# Editing a nanobody against a bacterial glutaredoxin

The target was a bacterial glutaredoxin, a small redox protein with a Cys-Pro-Tyr-Cys active-site motif.

Target sequence: MPQVKVYTTAYCPYCVRAKSLLTNKGVPFDEINLEGKHQELLDLKEKTGMRTVPQIFVGDHFVGGFQELSAINQSGELDRLLNQD

Starting nanobody: QVQLVESGGGSVQAGGSLRLSCAASGKTFSIKWYGWFRQAPGKEREGVAALFVLDGSTYYADSVKGRFTVSLDNAKNTVYLQMNSLKPEDTALYYCAASDEEEGGSFIEEFYDYWGQGTQVTVSA

Predicted complex (target, then binder):
Amino acid sequence: MPQVKVYTTAYCPYCVRAKSLLTNKGVPFDEINLEGKHQELLDLKEKTGMRTVPQIFVGDHFVGGFQELSAINQSGELDRLLNQD
Amino acid sequence: QVQLVESGGGSVQAGGSLRLSCAASGKTFSIKWYGWFRQAPGKEREGVAALFVLDGSTYYADSVKGRFTVSLDNAKNTVYLQMNSLKPEDTALYYCAASDEEEGGSFIEEFYDYWGQGTQVTVSA
């Protein structure tokens, strides 16, 4: 199962929702909290084109934020990504 | 386009209270977050309080928890910051900010697209 990463900050309601979705699904993940790390947030934005948090990766695949995570969970695509090695 | 105008700043002695107002105009229906920030002389601007419009959730910096309350009057498109038990350390220029981005908010300045001009709060010992 590929490594799942969730980039977050403090005081982020959709970060909580993203982590809850993964926890309720039984998916282990690494949380990368960027609170107070302004340059790291800018670097992440440049890498993904997305300025907000959460930002979720499954292995090398950029999923997006909570809306994208929720959508691929409902469609079954998240299960497909999690079963890749 | 959204315009934000702060008011209610002033001078008060330590232990006193002030209520700041931020009147929003323009395309206010698109706003998902309101935030209050402040900048003291010689310091970086910092987040103070934030409000998520969809469910009314509020968030506070540790330095103001229990003393400050953010609220929204949707009918007037006005967000308030009630500041109680003021301390000299609260002296700053206070800014109202707003964002159309649902997935973000809180205290990240880059997340907020609309900013007021600021209102000065001065707390004397």
């Amino acid at each position: 199962m590929p490594q799942v990463k969730v980039y977050t900050t403090a005081y982020c309601p959709y970060c909580v929702r993203a982590k809850s979705l993964l926890t309720n699904k039984g998916v282990p993940f690494d949380e990368i909290n960027l609170e107070g790390k302004h340059q790291e947030l800018l670097d992440l934005k440049e890498k993904t084109g997305m300025r907000t948090v959460p930002q979720i990766f499954v292995g090398d695949h950029f999923v997006g934020g909570f809306q994208e995570l929720s959508a691929i969970n409902q469609s079954g695509e998240l299960d497909r990504l999690l079963n890749q090695d | 386009q959204v315009q934000l105008v702060e008011s209610g700043g002033g001078s008060v002695q330590a232990g006193g209270s002030l209520r700041l107002s931020c009147a929003a105009s323009g395309k206010t229906f698109s706003i998902k977050w309101y935030g209050w920030f402040r900048q003291a002389p010689g310091k970086e601007r910092e987040g103070v309080a934030a409000l998520f419009v969809l469910d009314g959730s509020t968030y506070y910096a540790d330095s103001v928890k229990g003393r400050f309350t953010v609220s929204l009057d949707n009918a007037k498109n006005t967000v308030y910051l009630q500041m109680n038990s003021l301390k000299p350390e609260d002296t700053a220029l206070y800014y109202c900010a707003a964002s159309d981005e649902e997935e973000g908010g809180s205290f990240i300045e880059e997340f907020y697209d609309y900013w007021g001009q600021g209102t000065q709060v001065t707390v004397s010992a």

The site on the target ran from Thr9 to Tyr14, across that motif, and took in the Met50 to Pro54 loop, Gly65 to Glu68, and nearby His38 and Leu41. The nanobody met it mostly through CDR3. Numbering is sequential along each chain, not by an antibody scheme.

Every structure and outcome here was computed, and none was measured in a lab. Each step edited the incumbent, the best design up to that point.

## Step 1: E103F

The binder's Glu103 lay against the target's Tyr14 and Phe66 and hydrogen-bonded to the backbone of Phe66 and Gln67. Following E103F, the target was predicted to be bound worse than by the incumbent. The variant had no reliable placement, perhaps because a phenyl ring cannot replace those hydrogen bonds.

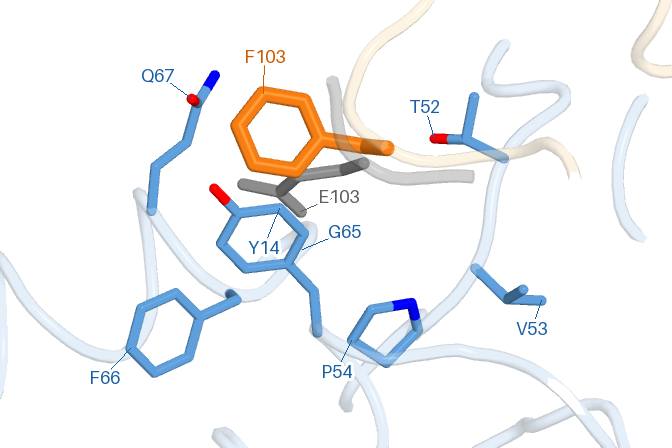
E103F near the target's Tyr14, Phe66 and Gln67, with the old side chain gray, the new one orange and target residues blue. Here and below, any dashes link polar atoms that lie close in one sampled model; the text counts only contacts that most of the models share.

## Step 2: L54D, E101T, E103D, D113E

Besides changing Glu103, these edits replaced the binder's Leu54, which had no steady contact, Glu101, which touched the target's Thr52, and Asp113, salt-bridged to its Arg51. The predicted effect on binding was strongly negative. No trustworthy complex emerged, and no single edit could be blamed.

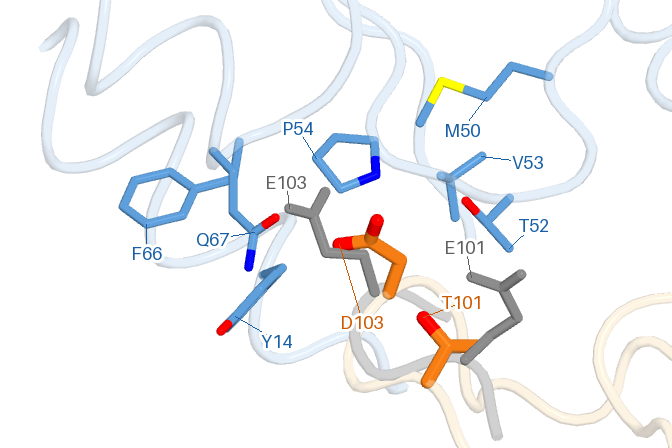
E103D and E101T beside the target's Tyr14, Thr52 and Phe66.

## Step 3: G105S

The binder's Gly105 had no consistent contact with the target. The G105S variant was predicted to be better able to bind, and became the incumbent. Ser105 hydrogen-bonded to the target's Thr9 and Ala10 backbone, while neighboring Ser106 gained a backbone-to-backbone bond with the target's Tyr11. The small hydroxyl probably anchored this stretch of CDR3.

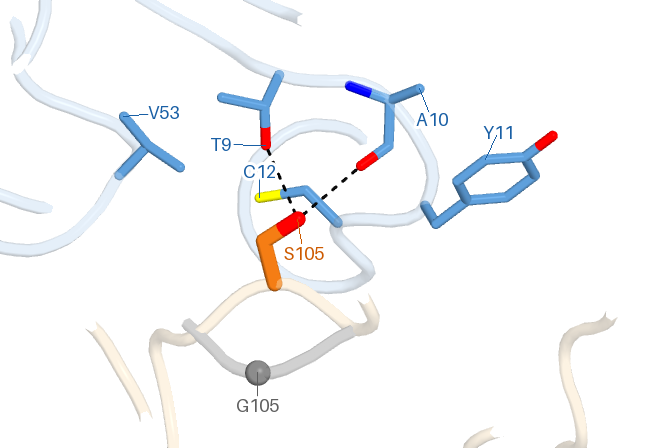
G105S beside the target's Thr9, Ala10 and Tyr11.

## Step 4: S106A

The binder's Ser106 held the target's Tyr11 through its backbone. Following S106A, modelled binding improved, and the edit was kept. Ala106 retained that bond and also rested against Tyr11, while Ser105 traded its Ala10 bond for contact with the target's Cys12. A methyl group may suit the aromatic neighbor better than a hydroxyl does.

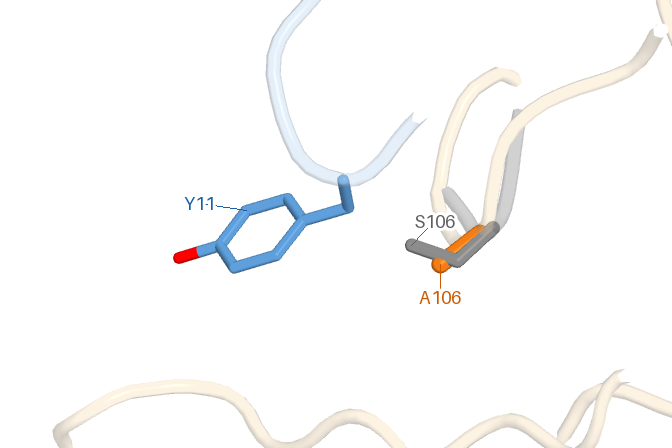
S106A next to the target's Tyr11.

## Step 5: F107I

The binder's Phe107 also leaned on the target's Tyr11. The computed effect of F107I on binding was strongly negative. Ile107 still reached Tyr11, but the loop's contacts shifted: Ser105 left the target's Cys12 for Ala10, and Gly104 bonded to the target's Val53 backbone. A flat ring probably fits against the tyrosine better than a branched chain.

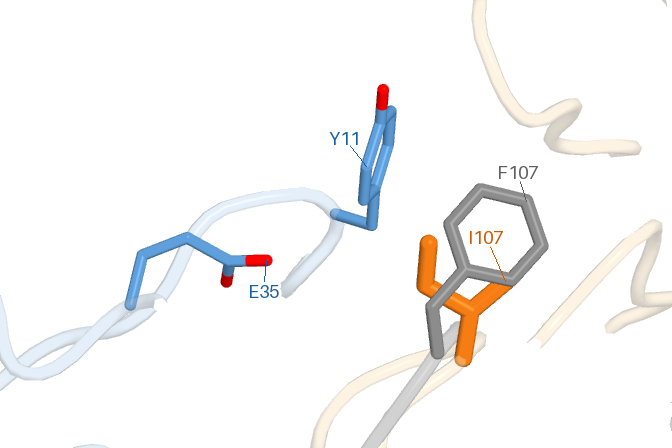
F107I with the target's Tyr11 and Glu35.

## Step 6: E102L

The binder's Glu102 both touched and hydrogen-bonded to the target's Tyr14. The E102L variant was expected to bind about as well as the incumbent, which stayed. Leu102 kept the contact without the hydrogen bond, suggesting that the bond was dispensable or that nonpolar contact made up for it.

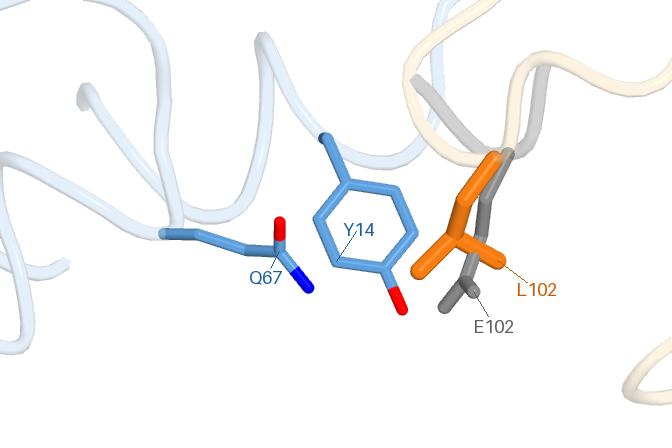
E102L near the target's Tyr14 and Gln67.

## Step 7: I31T, V53L, E102L, I108V

E102L returned alongside edits to the binder's Ile31 and Val53, neither in steady contact, and Ile108, which touched the target's Thr9 and Leu41. Following these edits, the target was predicted to be bound better, and all four were carried forward.

Leu102 lay against the target's Tyr14, Val108 kept only Thr9, and the binder's Thr31 and Leu53 stayed out of the interface. E102L alone had been neutral, so the other edits or their combination presumably mattered, but the contacts did not explain the gain.

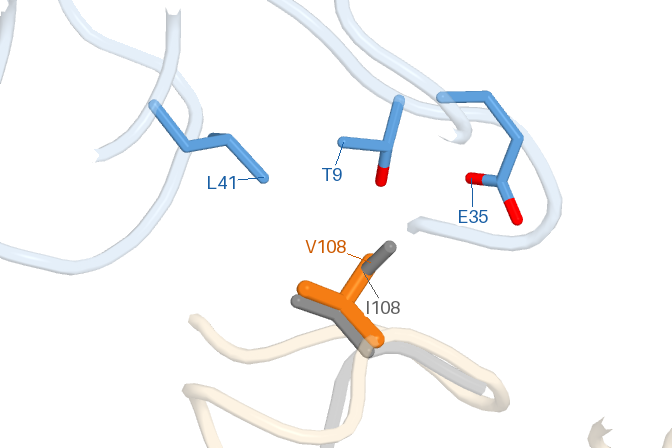
I108V among the target's Thr9, Glu35 and Leu41.

## Step 8: L54D, S105T, F111Y, Y112R

The binder's Leu54 grazed the target's Tyr14, Ser105 engaged its Thr9 and Cys12, Phe111 covered its Arg51, Thr52 and Val53, and Tyr112 brushed Arg51. The predicted effect on binding was strongly negative. The variant could not be placed with confidence. Crowding at 105 or a positive charge near Arg51 might have contributed, but neither was isolated.

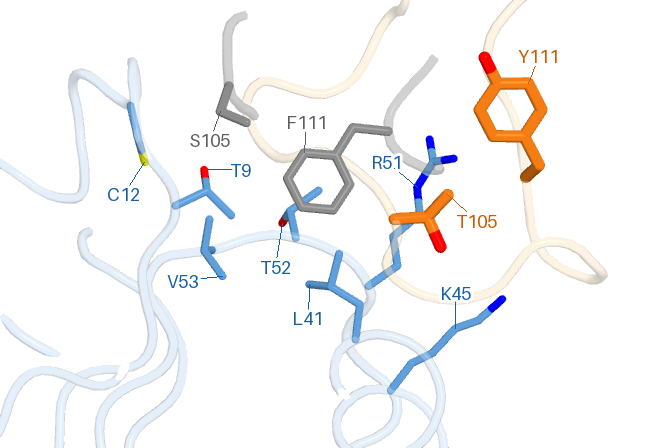
S105T and F111Y, laid onto the earlier design's pose, near the target's Thr9, Cys12 and Arg51.

## Step 9: F111V

The binder's Phe111 spanned the target's Arg51, Thr52 and Val53. The F111V variant was predicted to be less able to bind. Val111 no longer reached Val53, and the binder's Glu103 lost a backbone hydrogen bond to the target's Thr52. Valine was probably too small to cover this patch.

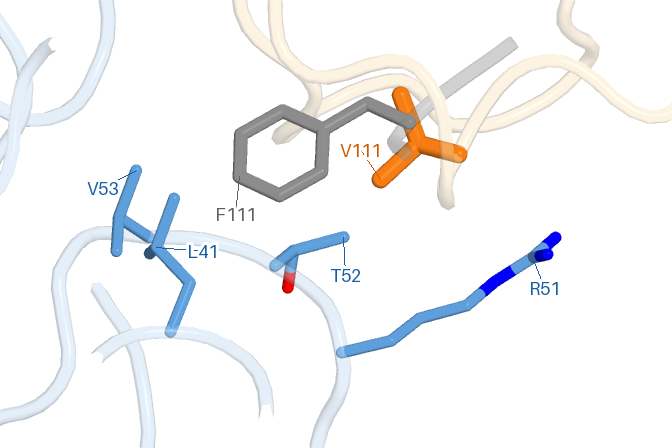
F111V facing the target's Arg51, Thr52 and Val53.

## Step 10: E103D

The binder's Glu103 touched the target's Tyr14, Gly65 and Phe66, and hydrogen-bonded to Thr52 and the backbone of Phe66 and Gln67. Following E103D, modelled binding was far worse. Asp103 lost all of this and sat against the target's Met50, still close to the like charge of its Glu68. One methylene shorter, it apparently could not reach the backbone groups that had rewarded the charge.

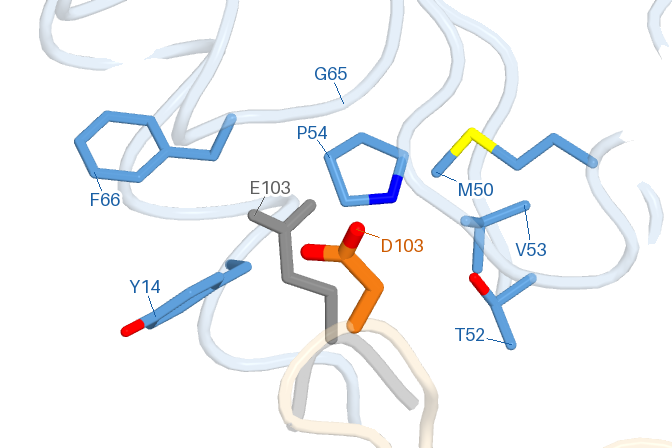
E103D with the target's Tyr14, Met50, Thr52 and Phe66.

## Step 11: G104R

The binder's Gly104 lightly brushed the target's Cys12, Pro13, Thr52 and Val53. The computed effect of G104R on binding was strongly negative. Arg104 pressed against the target's Arg51, and the binder's Glu101 lost its salt bridge to that residue. Both bulk and charge repulsion were likely at work.

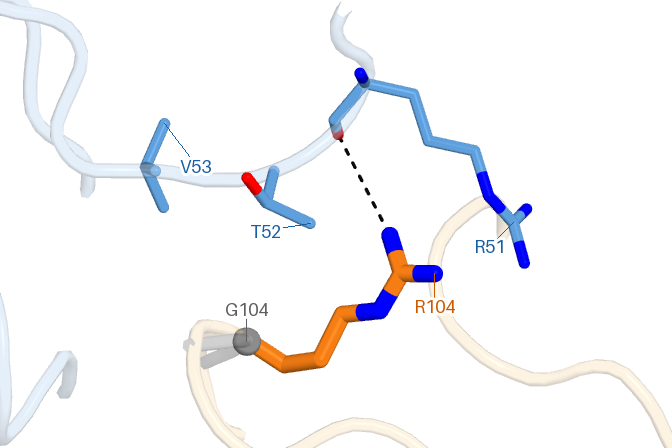
G104R beside the target's Arg51, Thr52 and Val53.

## Step 12: L54F, E101R, L102F, F111L

The binder's Leu54 and Leu102 bordered the target's Tyr14, Glu101 paired with its Arg51, and Phe111 covered the same loop. This variant was expected to be much less able to bind. Arg101 put like charges together where the salt bridge had been, and Leu111 only skimmed the loop. Either could have hurt, as could the new phenylalanines near Tyr14.

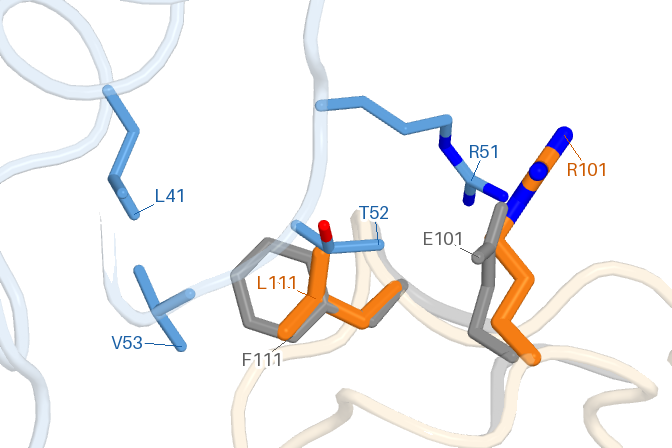
F111L and E101R near the target's Arg51, Thr52 and Val53.

## Step 13: E101D, S105G, A106S, F107I

The binder's Glu101 engaged the target's Arg51 and Thr52, while Ser105, Ala106 and Phe107 lined its Thr9 to Cys12 stretch. Following these edits, the target was predicted to be bound far worse. Asp101 kept the salt bridge but little else, and Gly105 had no steady contact. The result was consistent with undoing steps 3 and 4 while repeating step 5.

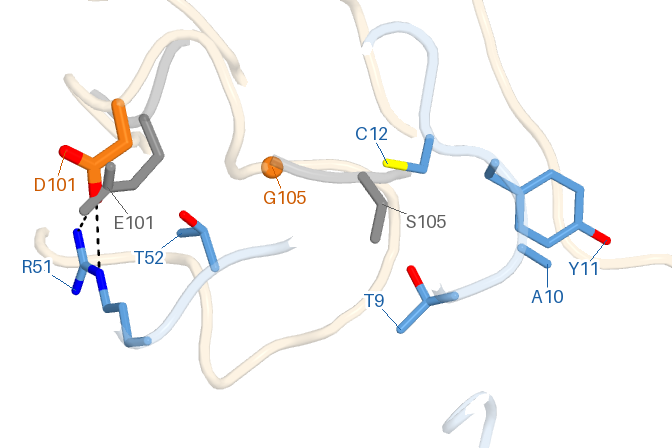
E101D and S105G with the target's Thr9, Cys12 and Arg51.

## Step 14: Y59D, L102F, A106E, F111L

The binder's Tyr59 and Ala106 touched the target's Tyr11, Leu102 its Tyr14, and Phe111 its Arg51 loop. The predicted effect on binding was strongly negative. No dependable complex was found. Acids may be poor partners for the Tyr11 ring, though the edits could not be separated.

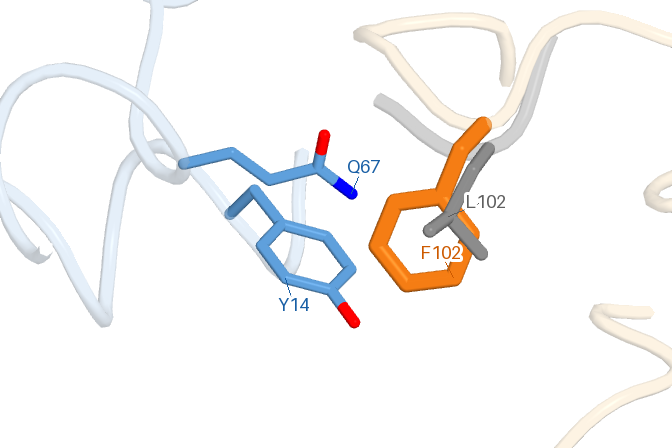
L102F, laid onto the earlier design's pose, near the target's Tyr14 and Gln67.

## Step 15: Y34W, L102D, E103D, E110D

The binder's Tyr34 had no steady contact, Leu102 and Glu103 flanked the target's Tyr14, and Glu110 hydrogen-bonded to its His38 and Arg51. The variant was predicted to be much less able to bind. Asp102 gained hydrogen bonds to the target's Tyr14 and Gln67, but Asp110 lost His38 and Asp103 again lost its backbone partners. Judging from step 10, E103D alone could have accounted for the drop.

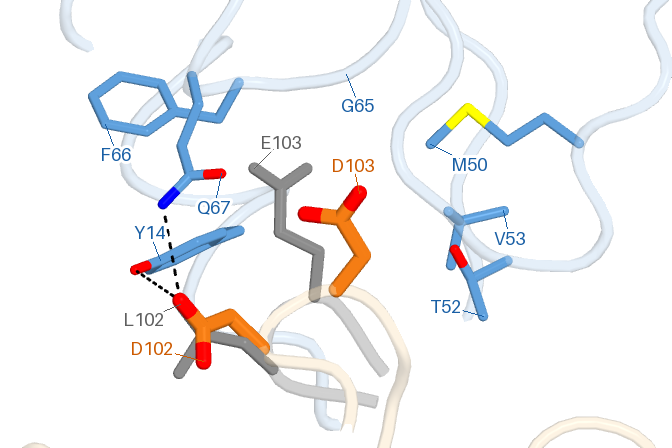
E103D and L102D among the target's Tyr14, Met50 and Gln67.

## Step 16: F111D

The binder's Phe111 rested across the target's Arg51 to Val53. Following F111D, modelled binding was worse. Asp111 made only a backbone hydrogen bond to Arg51, with no salt bridge, and the binder's Val108 slipped off the target's Thr9. Opposite charge seemed no substitute for the ring's broad contact.

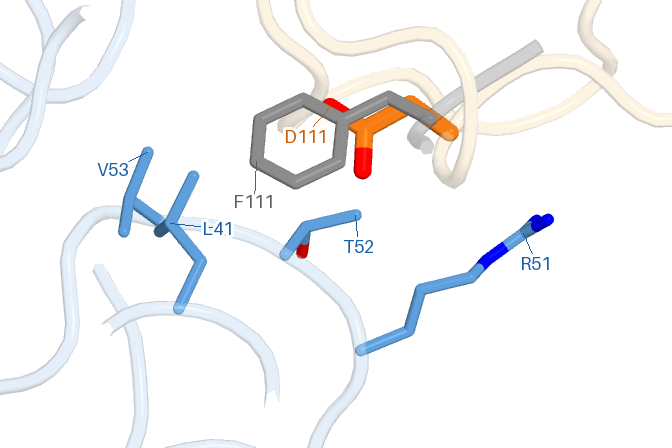
F111D facing the target's Arg51, Thr52 and Val53.

## Step 17: F111G

This edit removed the Phe111 side chain from the same target patch altogether. Its computed effect on binding was strongly negative. Gly111 was left with a backbone bond to the target's Arg51, and the binder's Phe52 and Glu103 lost their holds on the target's Tyr14 and Thr52, respectively. The ring probably supported the wider interface too.

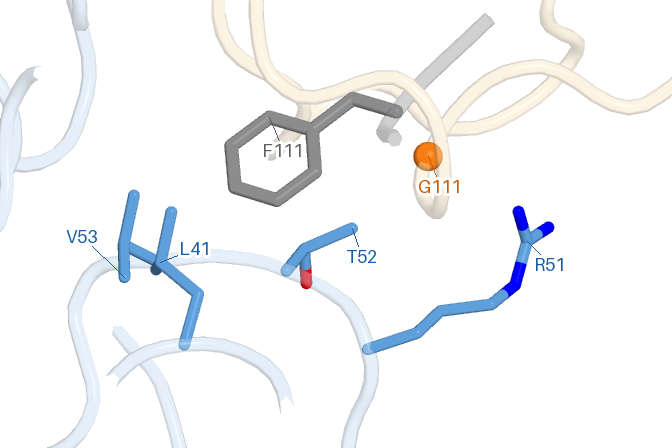
F111G near the target's Leu41, Arg51 and Val53.

## Step 18: V108Y

The binder's Val108 sat against the target's Thr9. The V108Y variant was expected to be less able to bind. Tyr108 touched the target's Leu41 instead, while the binder's Glu103, Ser105 and Glu110 lost their links to the target's Thr52, Cys12 and His38, respectively. The large ring likely nudged CDR3 out of position.

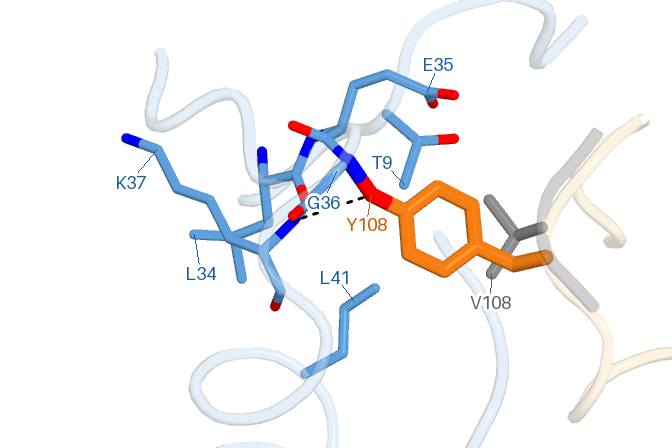
V108Y among the target's Thr9, Glu35 and Leu41.

## What this target wants

The best design came from step 7 and carried I31T, V53L, E102L, G105S, S106A and I108V. It was predicted to bind far better than the starting nanobody, with a confidently modelled interface.

Final sequence: QVQLVESGGGSVQAGGSLRLSCAASGKTFSTKWYGWFRQAPGKEREGVAALFLLDGSTYYADSVKGRFTVSLDNAKNTVYLQMNSLKPEDTALYYCAASDELEGSAFVEEFYDYWGQGTQVTVSA

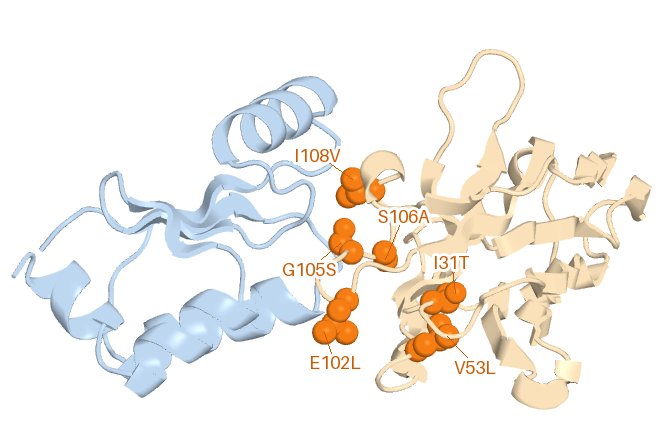
The whole final complex, with the target pale blue, the binder pale orange and side chains that differ from the start as orange spheres.

The predictions favored a CDR3 that fitted closely along the target's Thr9 to Cys12 stretch: glycine at 104, a hydrogen-bonding serine at 105, alanine at 106, an aromatic ring at 107 and a modest aliphatic side chain at 108. They also favored a full-length glutamate at 103 to reach the target's Phe66 and Gln67 backbone, and phenylalanine at 111 to cover its Arg51 to Val53. Position 102 accepted either glutamate or leucine.

The binder's Glu101 and Asp113 paired with the target's Arg51, Glu110 held its His38, and Trp33, Phe52 and Tyr59 added aromatic contacts around its Tyr11, Pro13 and Tyr14, although none was tested alone. The predictions argued against positive charge near Arg51, a shortened or aromatic residue at 103, bulk at 104 or 108, and giving up the rings at 107 and 111.